# Side-chain changes at the interface of a minibinder and a DUF2283 protein

A tyrosine on a β-strand was the most distinctive residue of the site, the only aromatic side chain there apart from a histidine. Around it lay aliphatic, polar and charged residues of the target, a DUF2283 domain-containing protein from Candidatus Roizmanbacteria. The binder was a helical protein of 94 residues.

Target sequence: MEKNIINTIQKSLPTLFTVIKKQKKNYFSVDYDNEADVMYIAFDENKKAGDTEVYSDDILVRRRDNDLVGLTVLHASSLLKHN

Starting binder: MSQEERMFALVGMMSRYLAENPEISQSAGHREMKRLLEAFGMPEAFSRMGMLGAAIALNLRDSDEGERMSAEEIERRVLEIFRRQYEKWKRRNQ

A model of the two together, with the target as the first chain:
Amino acid sequence: MEKNIINTIQKSLPTLFTVIKKQKKNYFSVDYDNEADVMYIAFDENKKAGDTEVYSDDILVRRRDNDLVGLTVLHASSLLKHN
Amino acid sequence: MSQEERMFALVGMMSRYLAENPEISQSAGHREMKRLLEAFGMPEAFSRMGMLGAAIALNLRDSDEGERMSAEEIERRVLEIFRRQYEKWKRRNQ
Repeated sequence: MEKNIINTIQKSLPTLFTVIKKQKKNYFSVDYDNEADVMYIAFDENKKAGDTEVYSDDILVRRRDNDLVGLTVLHASSLLKHN
Repeated sequence: MSQEERMFALVGMMSRYLAENPEISQSAGHREMKRLLEAFGMPEAFSRMGMLGAAIALNLRDSDEGERMSAEEIERRVLEIFRRQYEKWKRRNQ
């Protein structure tokens, strides 16, 4: 069980690292609210958003100036098509 | 009142409520909106769009721009942004 989860994460690391490097940040967090089915992604530990933008029906973007500071992902469980 | 009109009313009411109560966290706000939509028996499609409305409200309220706005201004702006996205969704589902 634990080894399978580690293998799954390992497969995602190159993509995740590419995203982190593009943001030129040293921070990445994911917080999931199971009741609301909302996933919060932050690229900056404490930087408050200057504005917000609707990217799609399920994704909102939080920005400050030119920097992406986070995402709000609605209906996050819908990402699990094979599970 | 149609389910569409009811959804917009709930989005407006929630956006104002959240703006007036900044101590309500993002997670709590999303959970409250989900429970509200369920209590009103909203069909799945409208419930999903209603959650988008709440997300816009929370993100705007918690932004620098939103901090400079009254609750009424936040509600008006949320409904404007939400309606724009809702109309795109509606056209895709015709």

All structures and binding outcomes were predictions from modeled interfaces, not measurements. Each step altered the reference, meaning the best design so far, and its changes were carried forward only where stated. All changes were made in the binder.

## 1. R31N/L52Y

Binder R31, on helix 2, formed salt bridges with target D33 and E35, while L52, on helix 3, lay against target D57, L60 and L74. In the variant, the predicted hold on the target was much weaker. No reliable pose emerged, so the lost charge and the bulkier ring remained only possible explanations.

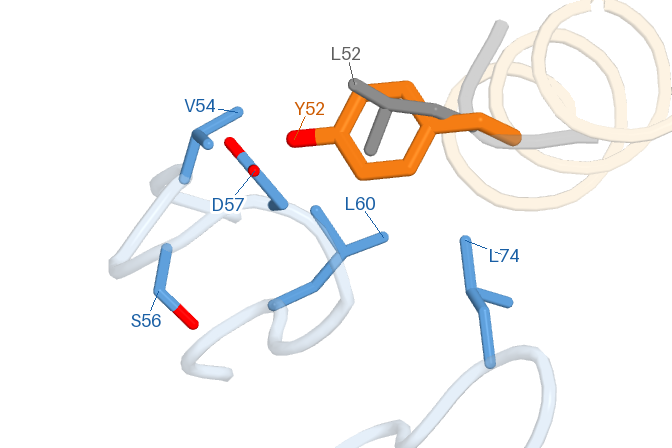
L52Y near target D57, L60 and L74, with the old side chain gray, the new one orange and target residues blue. The close-ups each come from a single predicted structure, whose polar contacts are dashed; the text goes by what most predictions agree on, which may be fewer bonds.

## 2. N59E/W89Y

Binder N59, on helix 3, hydrogen-bonded to target T52 and T72, and W89, on helix 5, rested on target D57. The predicted effect was weaker binding. E59 paired with target R62 but lacked the hydrogen bond to target T52, and Y89 scarcely reached D57. The new salt bridge apparently could not repay these and other losses.

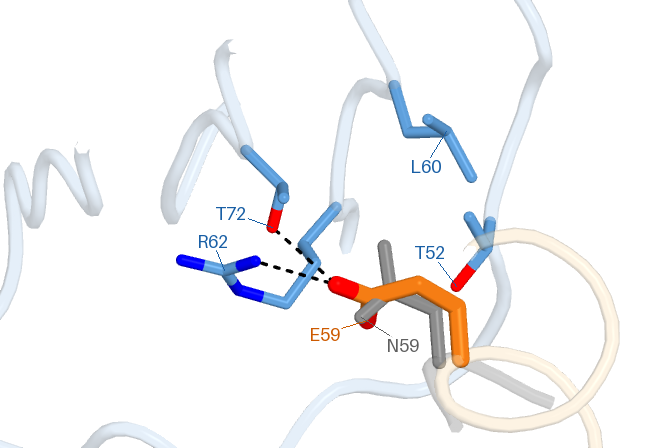
N59E with target T52, L60, R62 and T72.

## 3. D62L/E67I

Binder D62, on helix 3, grazed target K48 and A49, whereas E67, on helix 4, formed a salt bridge with that lysine. For predicted binding, the pair was detrimental. Neither new side chain found a firm partner, and contacts with target G50, D51 and T52 lapsed. Removing acids beside a lysine probably cost electrostatic attraction.

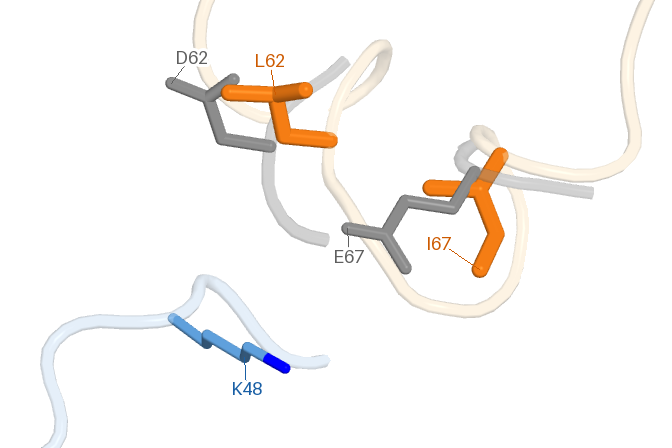
D62L/E67I beside target K48.

## 4. H30L/E65I

Binder H30, on helix 2, touched target V38 and hydrogen-bonded to Y40, the site's tyrosine. E65, on helix 4, made a backbone hydrogen bond with target G50. The variant's modeled hold was stronger, and it became the reference. L30 kept only the V38 contact, while I65 retained the backbone bond and leaned on target D51. Better nonpolar packing, or removal of an acid near D51, could have explained the gain.

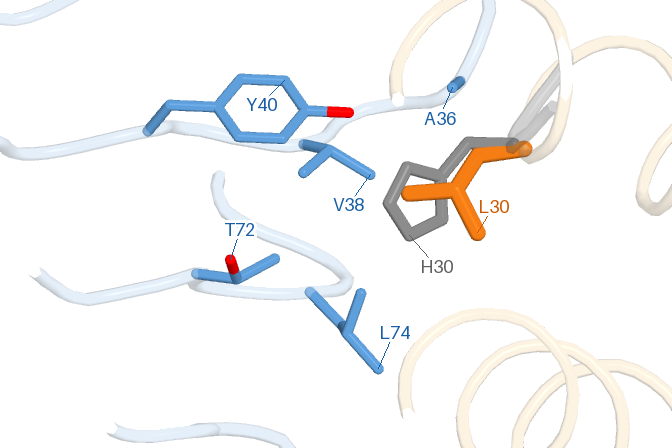
H30L among target A36, V38, Y40 and L74.

## 5. L52F/A55M

Binder L52 and A55, neighbors on helix 3, both lay against target L60 and L74. The computed effect was much weaker binding. F52 additionally reached target V54 and M55 reached target T72, but binder I56 lost V54. The larger side chains may have crowded an already filled surface.

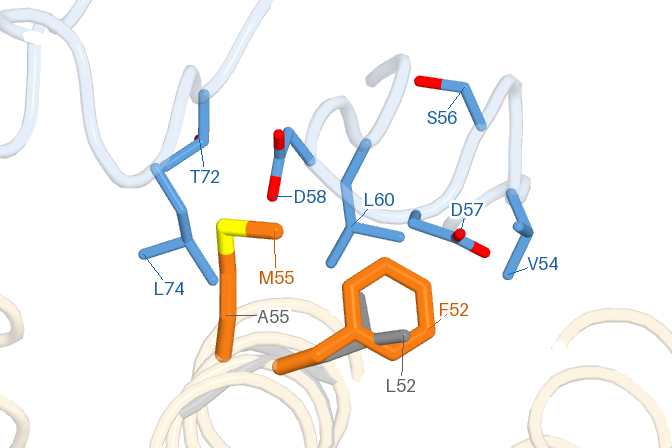
L52F/A55M with target V54, L60, T72 and L74.

## 6. Q26R/E67L

Binder Q26, on helix 2, rested on target Y40, and E67 paired with target K48. As far as predicted binding went, the changes were detrimental. R26 stayed on Y40 but brought positive charge near target R62, while L67 only brushed K48. Repulsion and the missing salt bridge were both plausible causes.

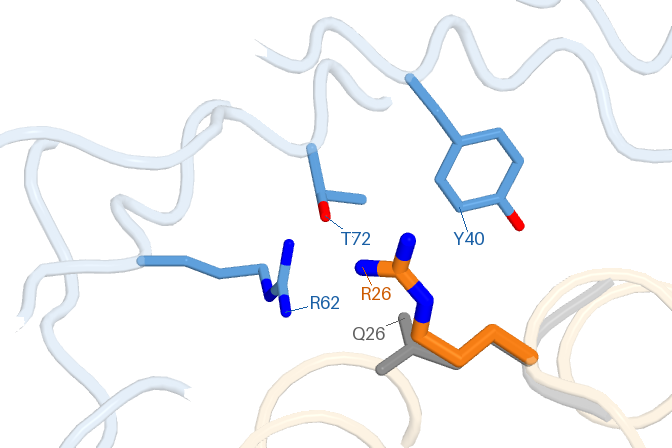
Q26R near target Y40 and R62.

## 7. L52I/N59T

Binder L52 contacted target D57, L60 and L74, and N59, in this reference, lay against target L60. The variant's predicted hold was far weaker, and the complex could not be modeled with confidence. Both replacements branch at the β-carbon, which tends to suit helices poorly and may have disturbed helix 3.

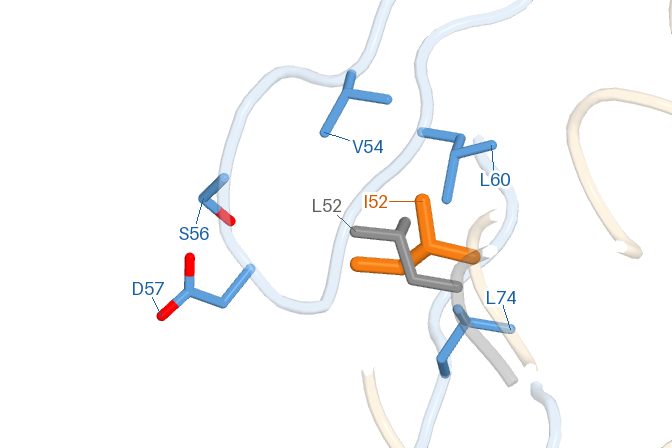
L52I near target D57, L60 and L74.

## 8. L52E/W89Y

Binder L52 and W89 both rested on target D57, with L52 also covering target L60 and L74. Binding was expected to weaken. E52 kept only L74, Y89 made no lasting contact, and binder Q85 lost its hydrogen bond to D57, although binder R77 gained a salt bridge with target D51. A carboxylate probably suited neither the leucines nor the neighboring aspartate.

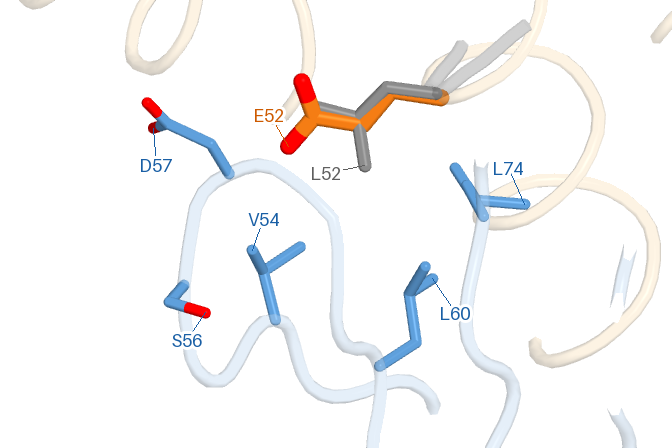
L52E with target D57, L60 and L74.

## 9. R31I/R48Q

Binder R31 paired with target D33 and E35, while R48, on helix 3, paired with target D58 and touched H75. For modeled binding, the changes were roughly neutral, and the reference stood. I31 lay against target E35 and A36, Q48 kept H75, and binder S27 and N59 gained hydrogen bonds to target D33 and T52, respectively. The lost salt bridges were presumably either minor or compensated.

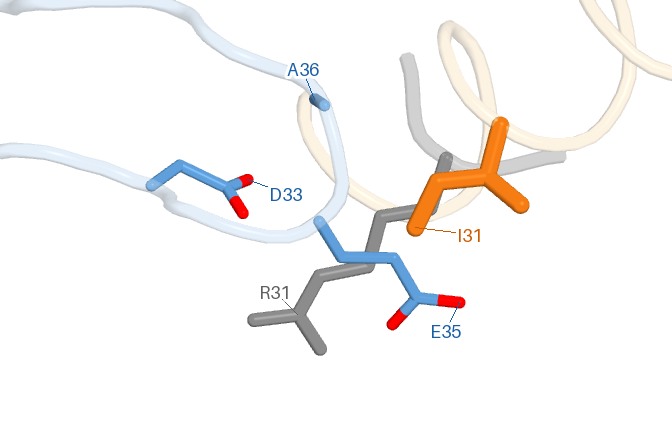
R31I with target D33, E35 and A36.

## 10. Q26H/L30Y

On helix 2, binder Q26 touched target Y40 and L30 touched target V38. The variant's predicted hold was stronger, and it replaced the reference. H26 hardly met Y40, but Y30 spanned target A36, V38 and L74. Binder S27 and N59 gained hydrogen bonds, while binder R31 and R35 lost salt bridges to target D33 and E35, respectively. The ring's wider nonpolar coverage was a likely benefit, though it was not tested alone.

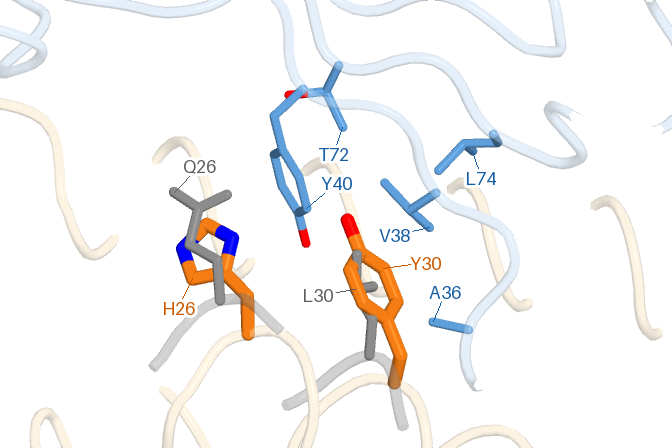
Q26H/L30Y with target A36, V38, Y40 and L74.

## 11. S27K/D62W

Binder S27, on helix 2, hydrogen-bonded to target D33, and D62 grazed target K48. The modeled effect was weaker binding. K27 touched D33 without forming a salt bridge, and W62 lay against target K47, K48 and R62. Contact with these flexible basic side chains may have been worth less than the hydrogen bond and negative charge given up.

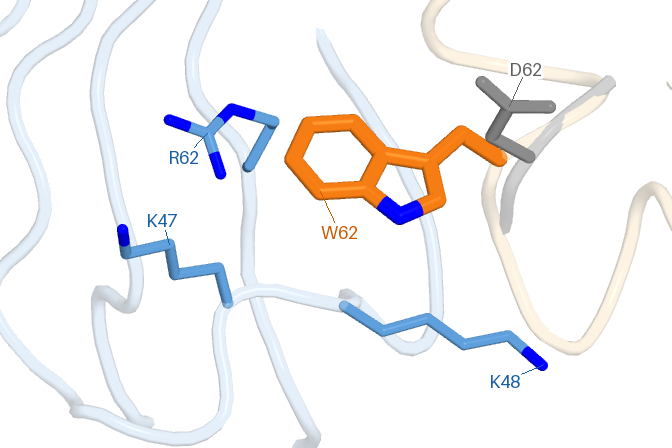
D62W with target K47, K48 and R62.

## 12. H26T/R48V

Binder H26 only skimmed target Y40, whereas R48 engaged target D58 and H75. For predicted binding, the pair was severely detrimental. T26 still skimmed Y40, V48 kept only H75, and binder N59 lost its hydrogen bond to target T52. Since Q48 had been tolerated without the D58 salt bridge, that loss seemed an insufficient explanation, and β-branching in the helices may have contributed.

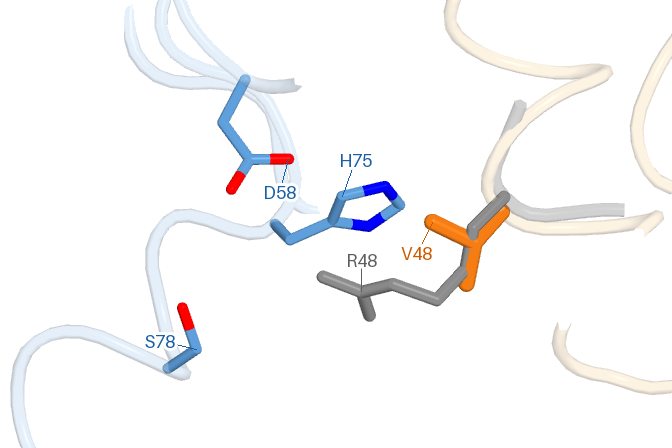
R48V near target D58, H75 and S78.

## 13. A55L/I65Y

Binder A55 sat against target L60 and L74, while I65 engaged target G50 and D51. In this variant the computed hold was much weaker. Y65 preserved those contacts and L55 extended to target T72, but binder N59 lost its hydrogen bonds to target T52 and T72. As with methionine, a larger residue at position 55 may have prevented helix 3 from seating closely.

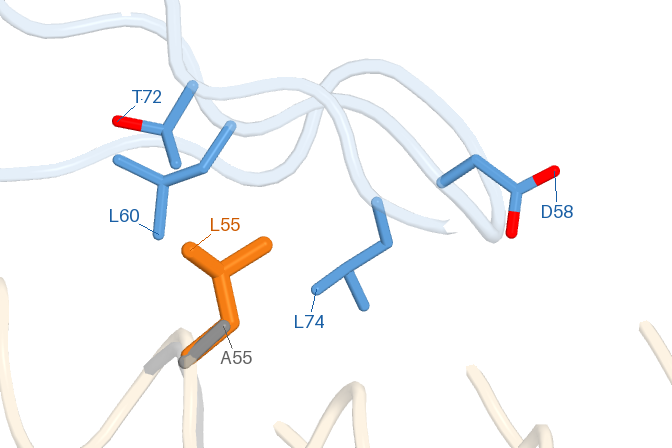
A55L with target L60, T72 and L74.

## 14. D62F/I65F

Binder D62 lay at the edge of target K48, and I65 touched target D51 while bonding through its backbone to G50. Binding was predicted to weaken. F65 kept these interactions, F62 only brushed target K48 and A49, and binder S63 left D51. The contacts explained little, although an acid had again been removed near the lysine.

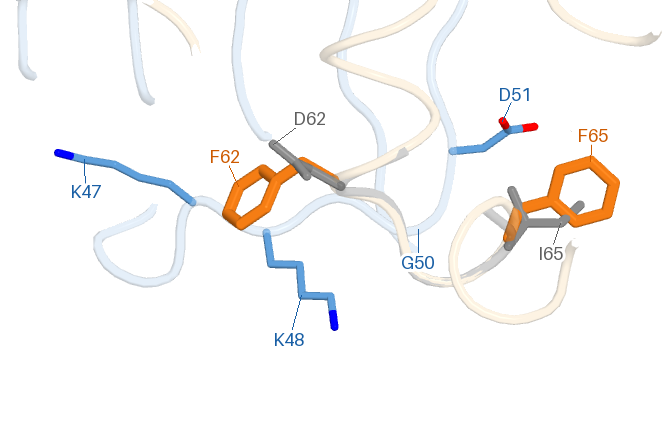
D62F/I65F with target K47, K48, G50 and D51.

## 15. L52F/R77K

Binder L52 covered target D57, L60 and L74, while R77, on helix 5, barely reached target D51. In terms of expected binding, the changes were detrimental. K77 had no stable partner. F52 added target V54, but binder A55 lost target L60 and I56 lost V54. Because R77 had been peripheral, displacement of these neighbors by the ring was the likelier cause.

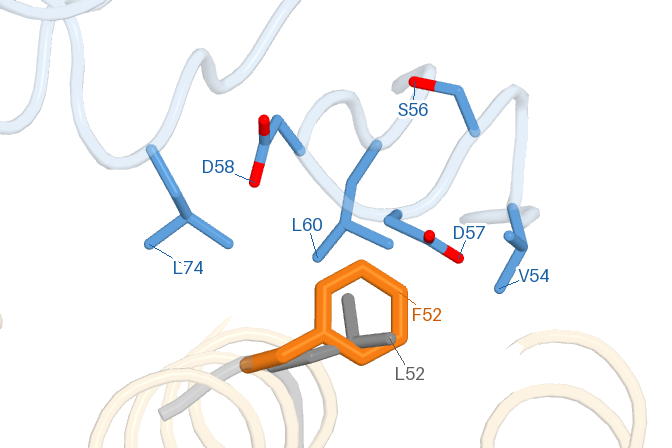
L52F with target V54, D57, L60 and L74.

## 16. R48H/R92L

Binder R48 formed a salt bridge with target D58, as R92, on helix 5, did with target D57. The variant's predicted hold was weaker. H48 hydrogen-bonded to target D58 and H75, but L92 had no persistent contact. Withdrawing both positive charges from this acidic loop probably outweighed the new bonds.

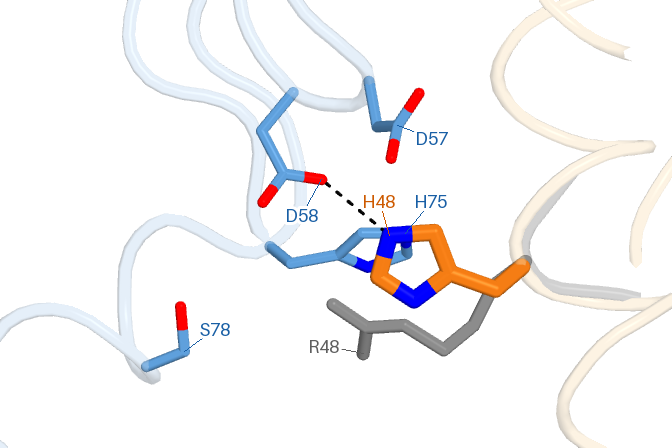
R48H with target D57, D58, H75 and S78.

## 17. I56Q/D64Y

Binder I56, on helix 3, lay against target V54 and L60. D64, on helix 4, paired with target K48 and made backbone hydrogen bonds to A49 and G50. The computed effect was far weaker binding. Q56 scarcely touched V54, and Y64 lost steady contact altogether. The disappearance of even the backbone bonds suggested that this segment had shifted, while polar glutamine probably matched the aliphatic surface poorly.

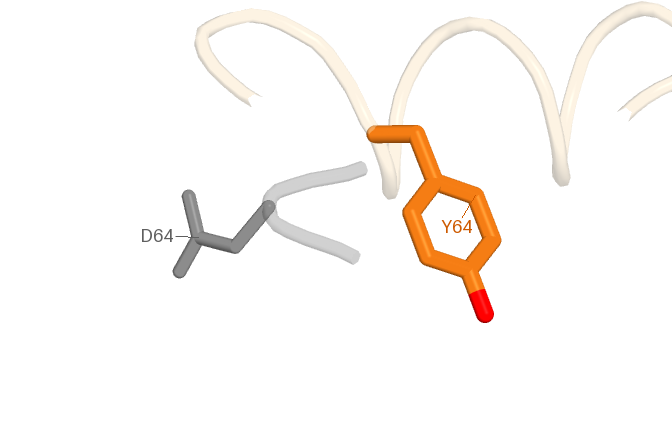
D64Y, with the old binder laid onto the new pose and no target residue close enough to be drawn.

## 18. R31F/L52F

Binder R31 paired with target E35, and L52 rested on target D57, L60 and L74. For predicted binding, the combination was highly detrimental. F31 found no steady partner. F52 spread to target V54 and D58, while binder A55 and I56 again lost target L60 and V54, respectively. The recurring pattern suggested that phenylalanine gained contacts at its neighbors' expense.

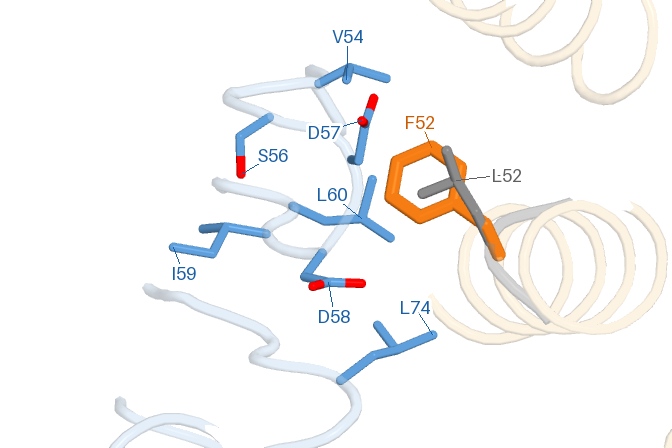
R31F/L52F at position 52, with target V54, D57, D58, L60 and L74.

## What the predictions favored

The best design came from step 10 and differed from the start by Q26H/H30Y/E65I. It had a confidently modeled interface and was predicted to bind more strongly than the starting binder.

Final binder: MSQEERMFALVGMMSRYLAENPEISHSAGYREMKRLLEAFGMPEAFSRMGMLGAAIALNLRDSDIGERMSAEEIERRVLEIFRRQYEKWKRRNQ

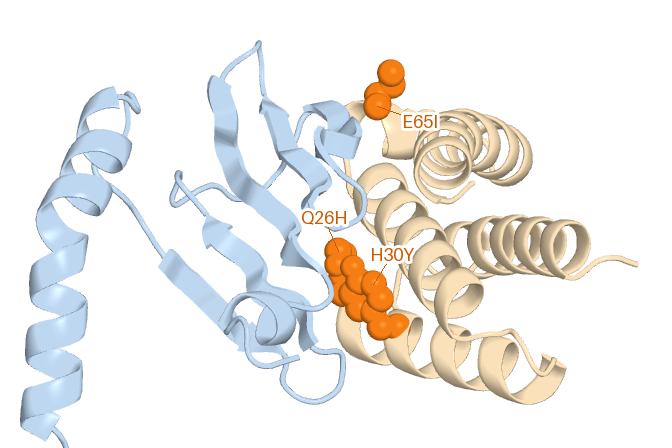
The final complex, with the target pale blue, the binder pale orange and side chains differing from the start as orange spheres.

Since all changes came in pairs, preferences at single positions remained inferences. At the center, the predictions favored closely fitting nonpolar residues on helix 3: binder L52, a small A55 and I56, set against target V54, L60 and L74. Binder Y30 extended this coverage to target A36 and V38, and mere contact with target Y40 appeared less important. A neutral amide at binder position 59 suited target T52 and T72.

At the margins, the predictions favored complementary charge. Binder D62, D64 and E67 lay by target K48, while binder R48 and R92 met target D58 and D57, with binder Q85 and W89 also contacting D57. The backbone of binder D64 and I65 bonded to target A49 and G50, and binder S27 hydrogen-bonded to target D33. Binder R31 and R48 could be exchanged together for isoleucine and glutamine at little predicted cost.

The models argued against enlarging binder positions 52 or 55, putting polar side chains on the aliphatic patch, adding β-branched residues to helix 3, and replacing the acids near target K48 with hydrophobic groups. Extra contacts often accompanied weaker predicted binding when neighboring interactions were lost.